Designing an antibody Fv against a plasmid maintenance system killer protein

The target is a plasmid maintenance system killer protein from Sphingomonadales, or possibly one domain of it.

Target sequence: MQQPVEIASLRHKGLERLYKRNHPSKLDARTIDKLRKQFFFLDAMDHSDELRTLALGKAHRLSDSRWSLHVIANYRMTFDVNDVTRTITILDLEDYH

The binder is an antibody Fv, with heavy and light variable domains.

Starting design: VH: QVQLVQSGAEVKKPGSSVKVSCKASGGILEKYIISWVRQAPGQGLEWMGWIFLLLDITNYAQKFQGRVIITADESSNTAYMELNSLKSEDTAVYYCAKLPFLSKESRSGGSDLGMEIWGQGTMVTVSS VL: DIVLTQTPLSLPVSLGDQASISCRSSQSLLLSSGKNNLHWYLQKPGQSPKLLIYKASNRYSGVPDRFSGSGSGTDFTLKISRVEAEDLGVYFCSQRDLDGPITFGAGTKLELK

The site is largely helical. It includes nonpolar F40, F41, A44, M45 and L54, basic K34, K37, R52 and R61, and acidic D46, D49 and E50. Binder residues carry H: for the heavy chain or L: for the light, and unprefixed residues are the target's. Numbering runs sequentially along each chain rather than following an antibody scheme.

All structures and binding effects here are computed, not measured. Each design is made from the best design so far and compared with it, and its mutations carry forward only if it does better.

Problem: What would you expect if H:I57Y/L:L98F were applied to the starting binder?

Solution: Expect weaker binding, probably. H:Y57 keeps the isoleucine's contact with K58 and also reaches L54, but H:I33 loses L54. L:F98 still lies against R52 and T53 while giving up D49. The larger rings seem to rearrange contacts without improving the fit.

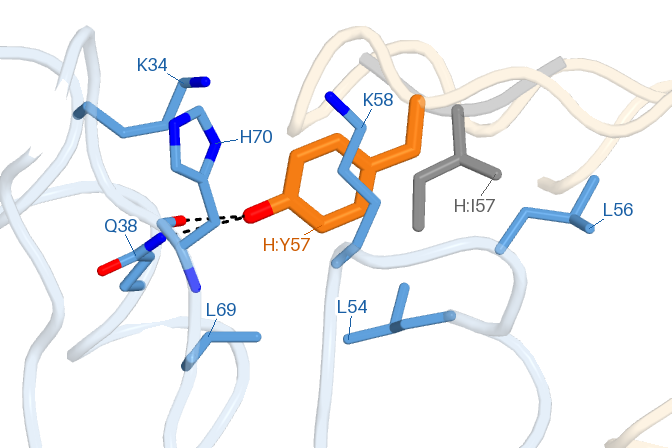
H:I57Y near L54, L56 and K58, with the old side chain gray, the new one orange and target residues blue. Throughout, dashed lines are the polar contacts of just the one model drawn; some don't hold up in repeat predictions, and the text doesn't count them.

Problem: Can you tell whether H:D112N/L:S32Y damages the interface?

Solution: Yes, predicted binding suffers. H:N112 removes a negative charge close to D46 but forms no lasting contact. L:S32 hydrogen-bonded to D49, whereas the tyrosine only grazes H47, D49 and R52. H:L102 also loses A44. These losses may outweigh any relief from repulsion.

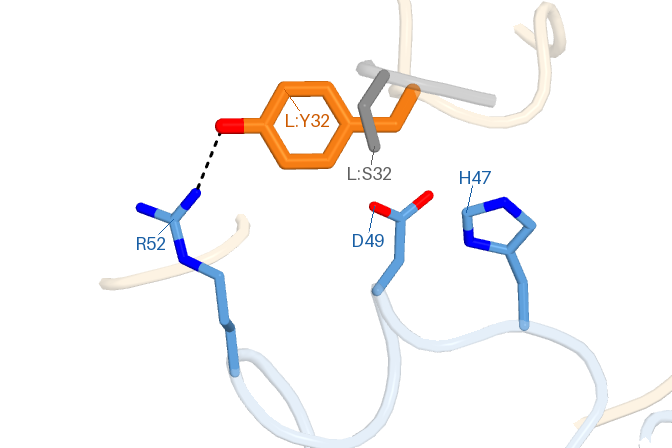
L:S32Y beside H47, D49 and R52.

Problem: True or false: H:L54N/H:L102P/L:S33N would favor binding.

Solution: False; it is predicted to disfavor binding strongly, and the binder cannot be placed reliably. Previously H:L54 rested against K37, F40 and F41, H:L102 against F40 and A44, and L:S33 against H47. Replacing two leucines with a polar amide and a backbone-constraining proline plausibly undermines the nonpolar contact.

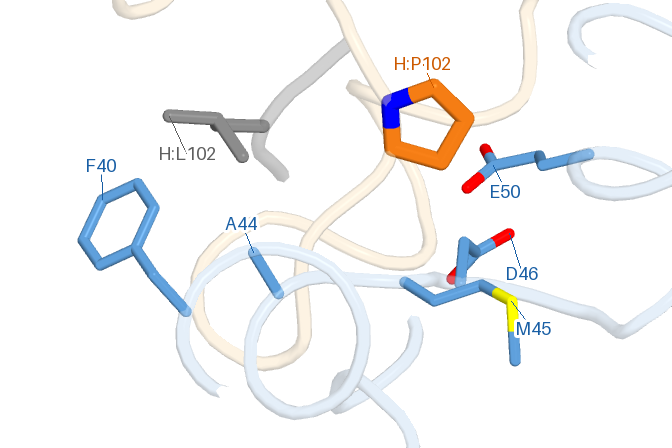
H:L102P laid onto the earlier pose, near F40 and A44.

Problem: A colleague thinks L:S32E/L:L98T binds more poorly than the best design so far. Is that true?

Solution: No, it is predicted to bind more strongly, and both mutations are kept. In CDR-L1, L:E32 forms salt bridges with R52 and R61 and a backbone hydrogen bond to D49, the serine's former partner. Pairing with the arginines probably offsets the nearby negative charge of D49, which also gains contacts with L:L31 and L:S33. In CDR-L3, the smaller L:T98 keeps T53 but leaves D49 and R52, perhaps making room for the glutamate.

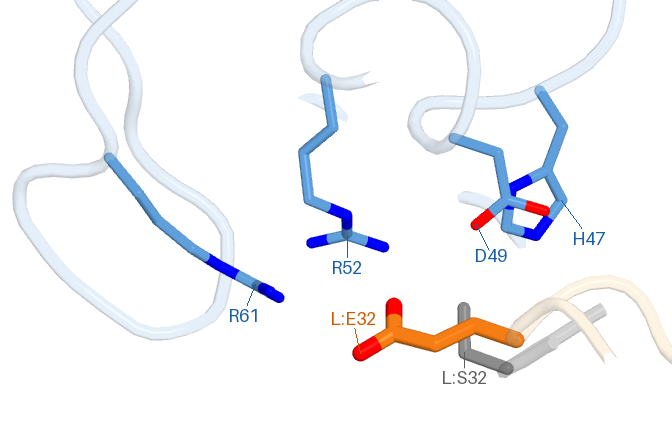
L:S32E among H47, D49, R52 and R61.

Problem: Is H:K31L/H:G110N/L:D97S likely to make the binder stickier toward the target?

Solution: Yes, it is predicted to be stickier, and all three mutations carry forward. In CDR-H1, H:L31 lies against F40 as the lysine did, and an uncharged, greasy side chain may suit that ring better. H:N110 brushes M1 where glycine brushed D46, and L:97 has no stable contact before or after. H:S111 gains a hydrogen bond to D46, H:F101 trades F40 for M45, and H:K104 leaves P4 and D43. No single mutation can be credited.

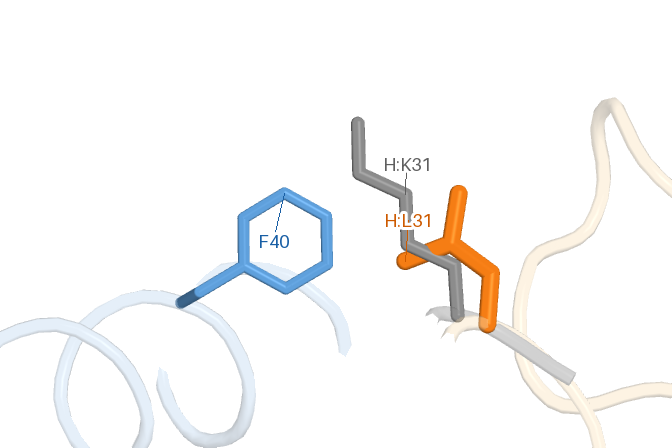
H:K31L next to F40.

Problem: True or false: with H:D56E/H:F101G/H:S111K, the binder no longer binds as well as the best design so far.

Solution: True, it is predicted to bind less well. H:E56 preserves the salt bridge to K34, and H:K111 turns hydrogen bonds with D46 and E50 into salt bridges. However, the CDR-H3 ring of H:F101 covered F41, A44, M45 and L54, and glycine merely skims L54. H:L31 also loses F40, and H:L54 loses F41. The added charge pairs apparently cannot repay the lost nonpolar packing.

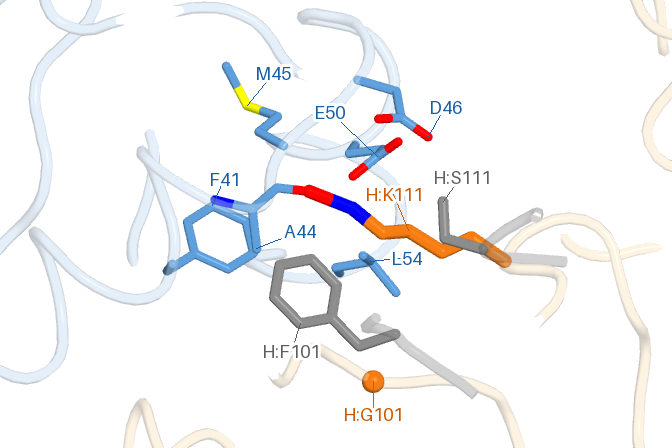
H:F101G/H:S111K with F41, A44, M45, D46, E50 and L54.

Problem: What would you expect from H:E30D/H:L102A/L:E32T?

Solution: Expect binding to weaken in the model. Each side chain gets shorter. H:D30 loses the glutamate's salt bridge to K37, and H:A102 leaves F40 and hardly reaches A44. L:T32 hydrogen-bonds to D49 but gives up the bridge to R61. Any of these losses could contribute.

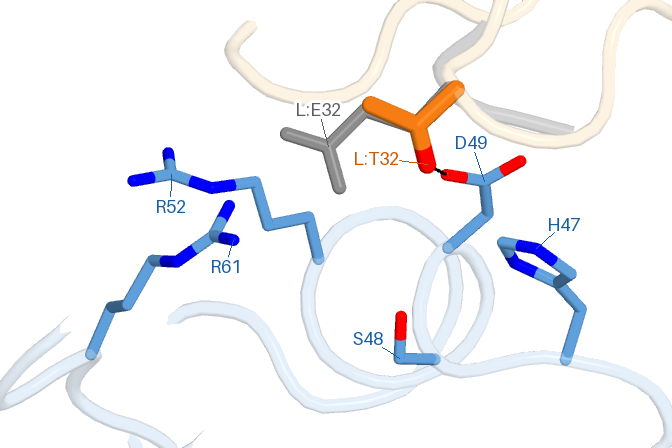
L:E32T near D49, R52 and R61.

Problem: Does H:L54I/H:L113A/L:L31F damage the interface?

Solution: Yes, computed binding suffers. In CDR-H2, H:I54 keeps K37 and F40 but misses F41, suggesting that shape matters even between isomers. L:F31 adds T53 to its D49 contact, while neighboring L:E32 loses its backbone hydrogen bond. H:113 has no steady partner either way.

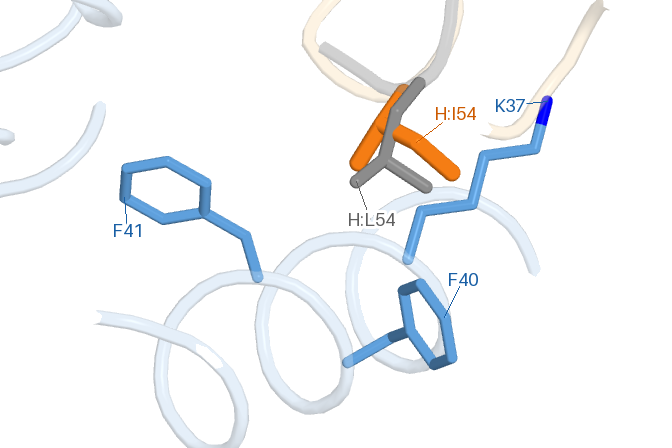
H:L54I beside K37, F40 and F41.

Problem: True or false: H:F101I/H:N110I/H:L113Y would favor binding.

Solution: False; predicted binding is about the same, so the mutations are not kept. H:I101 holds none of the phenylalanine's contacts, but H:I110 settles against A44 and M45, where asparagine only brushed M1. One nonpolar side chain may be standing in for another. H:Y113 stays uninvolved, and H:S111 loses its bond to D46.

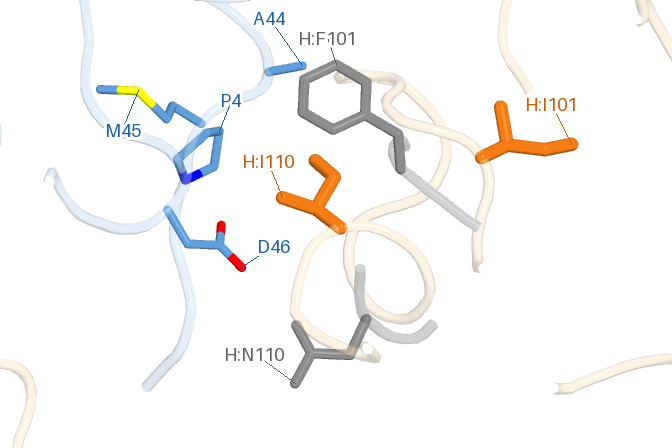
H:N110I/H:F101I near A44, M45 and D46, with the old binder laid onto the new pose.

Problem: My colleague believes H:F52S/H:L55M/H:G109L binds more poorly than the best design so far. Do you agree?

Solution: Yes, it is predicted to bind far more poorly. H:F52 lay against F41, but serine only grazes L56. H:M55 keeps F41 and exchanges A55 for K37 and Q38. H:L109 reaches F41, A44, M45, E50 and L54, where glycine just skimmed M1. Yet the binder shifts, and H:E30 and H:L54 lose K37 while H:L31 loses F40. The new contacts seem a poor substitute for the original arrangement.

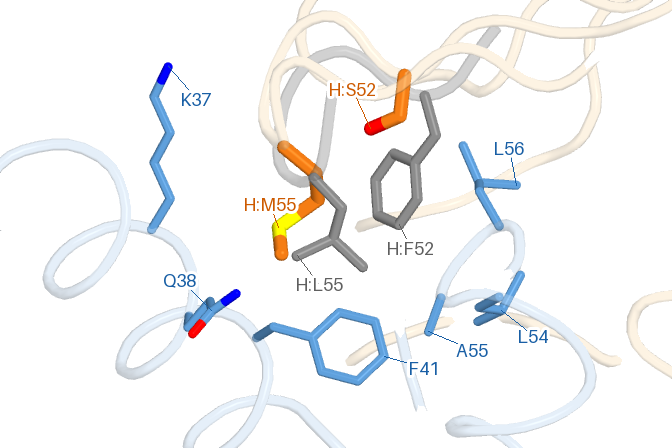
H:L55M/H:F52S around K37, Q38, F41, A55 and L56.

Problem: Is H:I33Q/H:L55T/H:G109D likely to make the binder stickier?

Solution: No, it is predicted to be much less sticky, with no dependable docking position. H:I33 had contacted L54, and H:L55 had contacted F41 and A55. Polar replacements probably suit these surfaces badly, and H:D109 adds a charge where glycine had little contact.

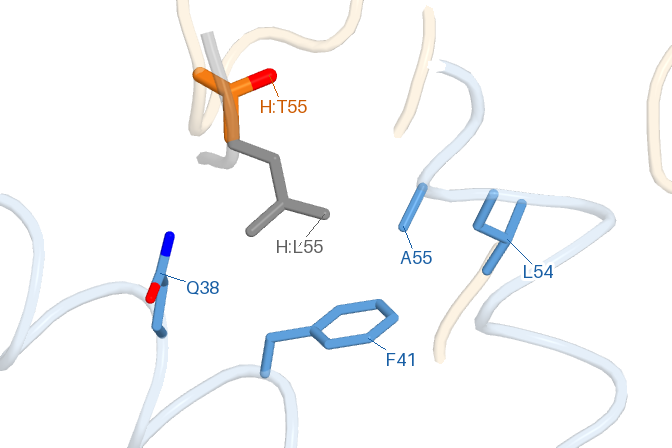
H:L55T laid onto the earlier pose, near F41 and A55.

Problem: True or false: H:F101G/H:S103D leaves the binder holding the target less well than the best design so far.

Solution: True, predicted binding is weaker. Glycine again gives up nearly all of the ring's contacts, and H:D103 loses the serine's faint touch on M1. H:L102 picks up F41 as H:L54 loses it. Both designs containing H:F101G decline, which suggests a cost to leaving this patch uncovered.

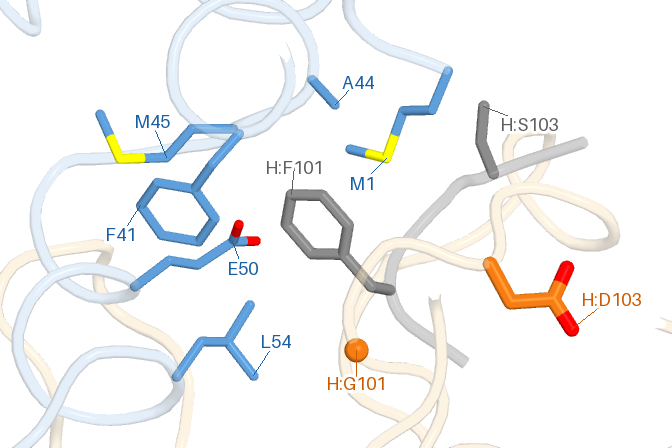
H:F101G/H:S103D with M1, F41, A44, M45 and L54.

Problem: What would you expect if H:F101L/H:L102Y/L:R96K were applied?

Solution: Expect roughly unchanged binding in the prediction, so nothing carries forward. H:L101 leaves the phenylalanine's partners for F40, which H:Y102 relinquishes while keeping A44. L:K96, like the arginine, is marginal near T53. L:K35 gains a salt bridge to D46 as H:S111 loses its bond there. CDR-H3 appears to tolerate some reshuffling of bulky side chains.

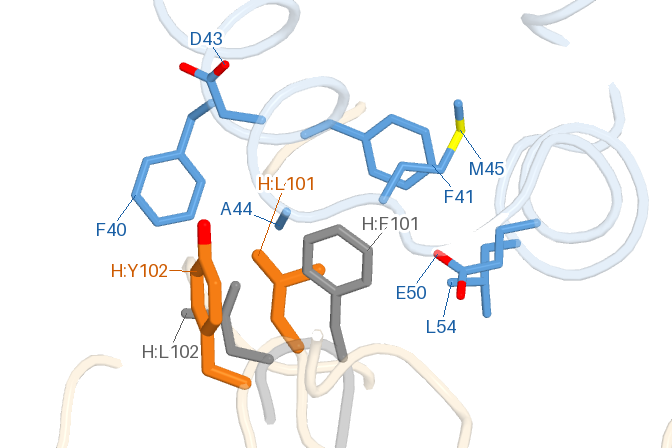
H:F101L/H:L102Y around F40, F41, A44 and M45.

Problem: Can you tell whether H:L54F/L:L31I harms the interface?

Solution: Yes, predicted binding suffers greatly. L:I31 retains the leucine's contact with D49. H:F54 keeps K37 and F40 but loses F41, and the disruption spreads: H:F52 also loses F41, H:L31 loses F40, and H:L55 loses A55. The ring may be too large for the space that leucine fills.

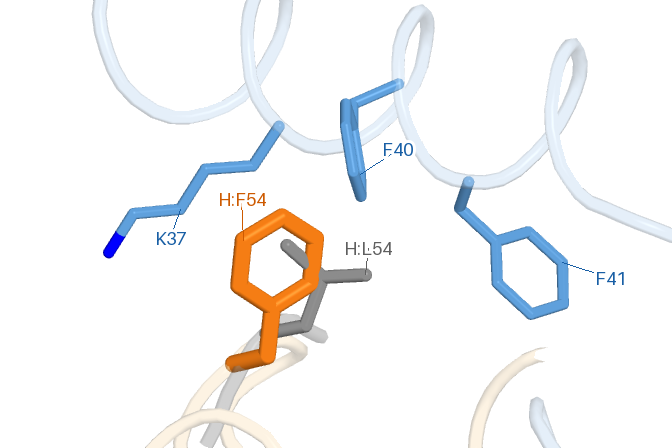
H:L54F beside K37, F40 and F41.

Problem: True or false: H:L113E/L:D99T would favor binding.

Solution: False; computed binding hardly changes, and the mutations are dropped. H:113 still has no stable partner, and L:T99 gives up only faint contacts with R52 and L56. New salt bridges from L:E32 to R52 and L:K35 to D46 may balance the contacts lost by H:F101, H:L102 and H:S111.

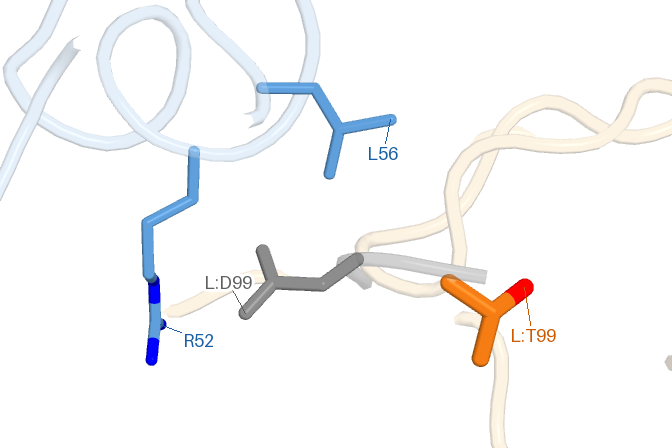
L:D99T near R52 and L56.

Problem: Is a colleague justified in thinking that H:L55E/H:N110W/H:S111Y binds more poorly than the best design so far?

Solution: Yes, predicted binding is far weaker, and the complex has no trustworthy arrangement. H:E55 puts a charge where leucine met F41 and A55. H:Y111 replaces a small hydrogen-bonding partner of D46 and E50, and H:W110 adds bulk at a position that only grazed M1. Both charge and crowding are plausible causes.

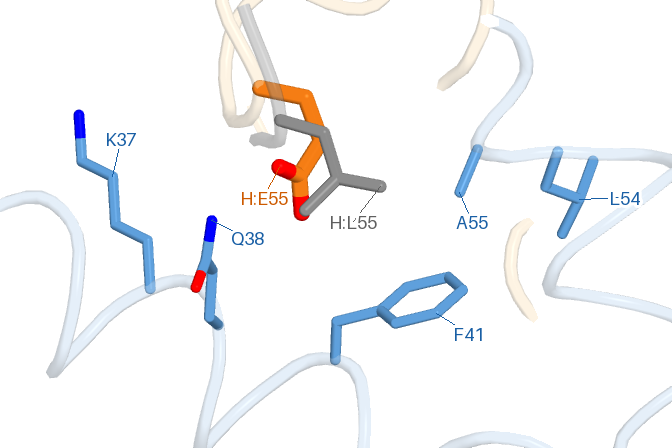
H:L55E laid onto the earlier pose, near K37, F41 and A55.

Problem: Is H:L54Q/H:L55D/H:L102I likely to make the binder stickier?

Solution: No, it is expected to be far less sticky, and its placement is uncertain. Both CDR-H2 leucines that met F41 become polar, while the leucine against F40 and A44 changes its branching. Burying an amide and a carboxylate against aromatic rings would probably be costly.

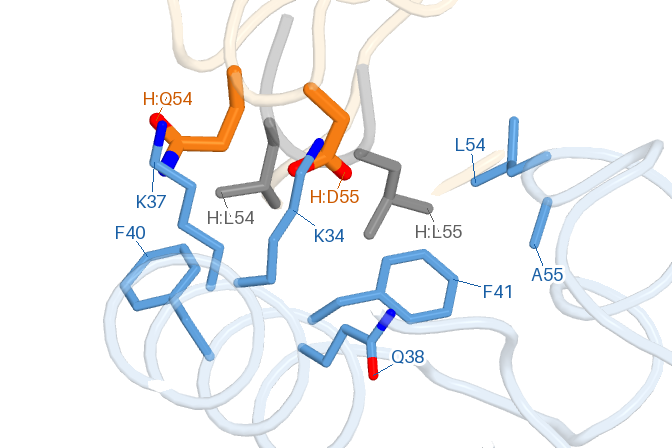
H:L55D/H:L54Q laid onto the earlier pose, near K37, F40 and F41.

Problem: True or false: with H:L55Y/H:F101M, the binder no longer binds as well as the best design so far.

Solution: True, it is predicted to bind much less well, without a reliable pose. Both original residues touched F41. Since other nonpolar replacements at H:101 appear in designs that hold level, the bulky H:Y55 is the likelier cause, though it is never tried alone.

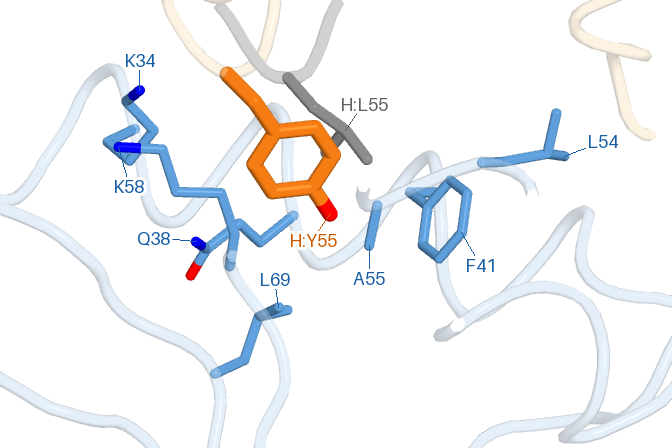
H:L55Y near Q38, F41, L54 and A55.

The best design overall carries H:K31L/H:G110N/L:S32E/L:L98T/L:D97S. It is predicted to bind far better than the start, with moderate confidence in the modelled interface.

Final design: VH: QVQLVQSGAEVKKPGSSVKVSCKASGGILELYIISWVRQAPGQGLEWMGWIFLLLDITNYAQKFQGRVIITADESSNTAYMELNSLKSEDTAVYYCAKLPFLSKESRSGNSDLGMEIWGQGTMVTVSS VL: DIVLTQTPLSLPVSLGDQASISCRSSQSLLLESGKNNLHWYLQKPGQSPKLLIYKASNRYSGVPDRFSGSGSGTDFTLKISRVEAEDLGVYFCSQRSTDGPITFGAGTKLELK

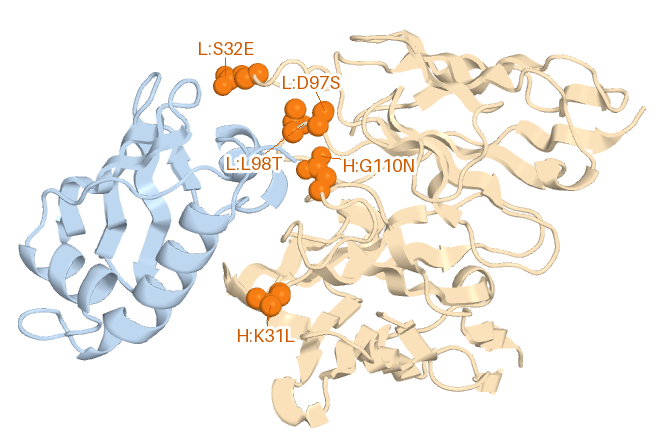
The whole final complex, with the target pale blue, the binder pale orange and side chains that differ from the start as orange spheres.

The predictions favor nonpolar cover for F40, F41, A44, M45 and L54. CDR-H2 supplies H:W50, H:F52, H:L54 and H:L55, supported by H:L31 and H:I33 in CDR-H1. Leucine looks best at H:54 and H:55: every design replacing either fares worse, even with another hydrophobic residue, although other mutations always accompany the change. H:101 and H:102 appear to want bulky, largely nonpolar side chains, with more latitude in shape.

Around this patch, the predictions favor acidic partners for the target's basic residues: H:E30 for K37, H:D56 for K34, and L:E32 for R61 and sometimes R52, alongside the small L:T98. Serines at H:111 and L:33 provide hydrogen bonds to D46, E50 and D49. The predictions argue against polar or oversized residues at H:54 and H:55, against shrinking H:101 or H:102 to glycine or alanine, and against trading nonpolar packing for extra salt bridges.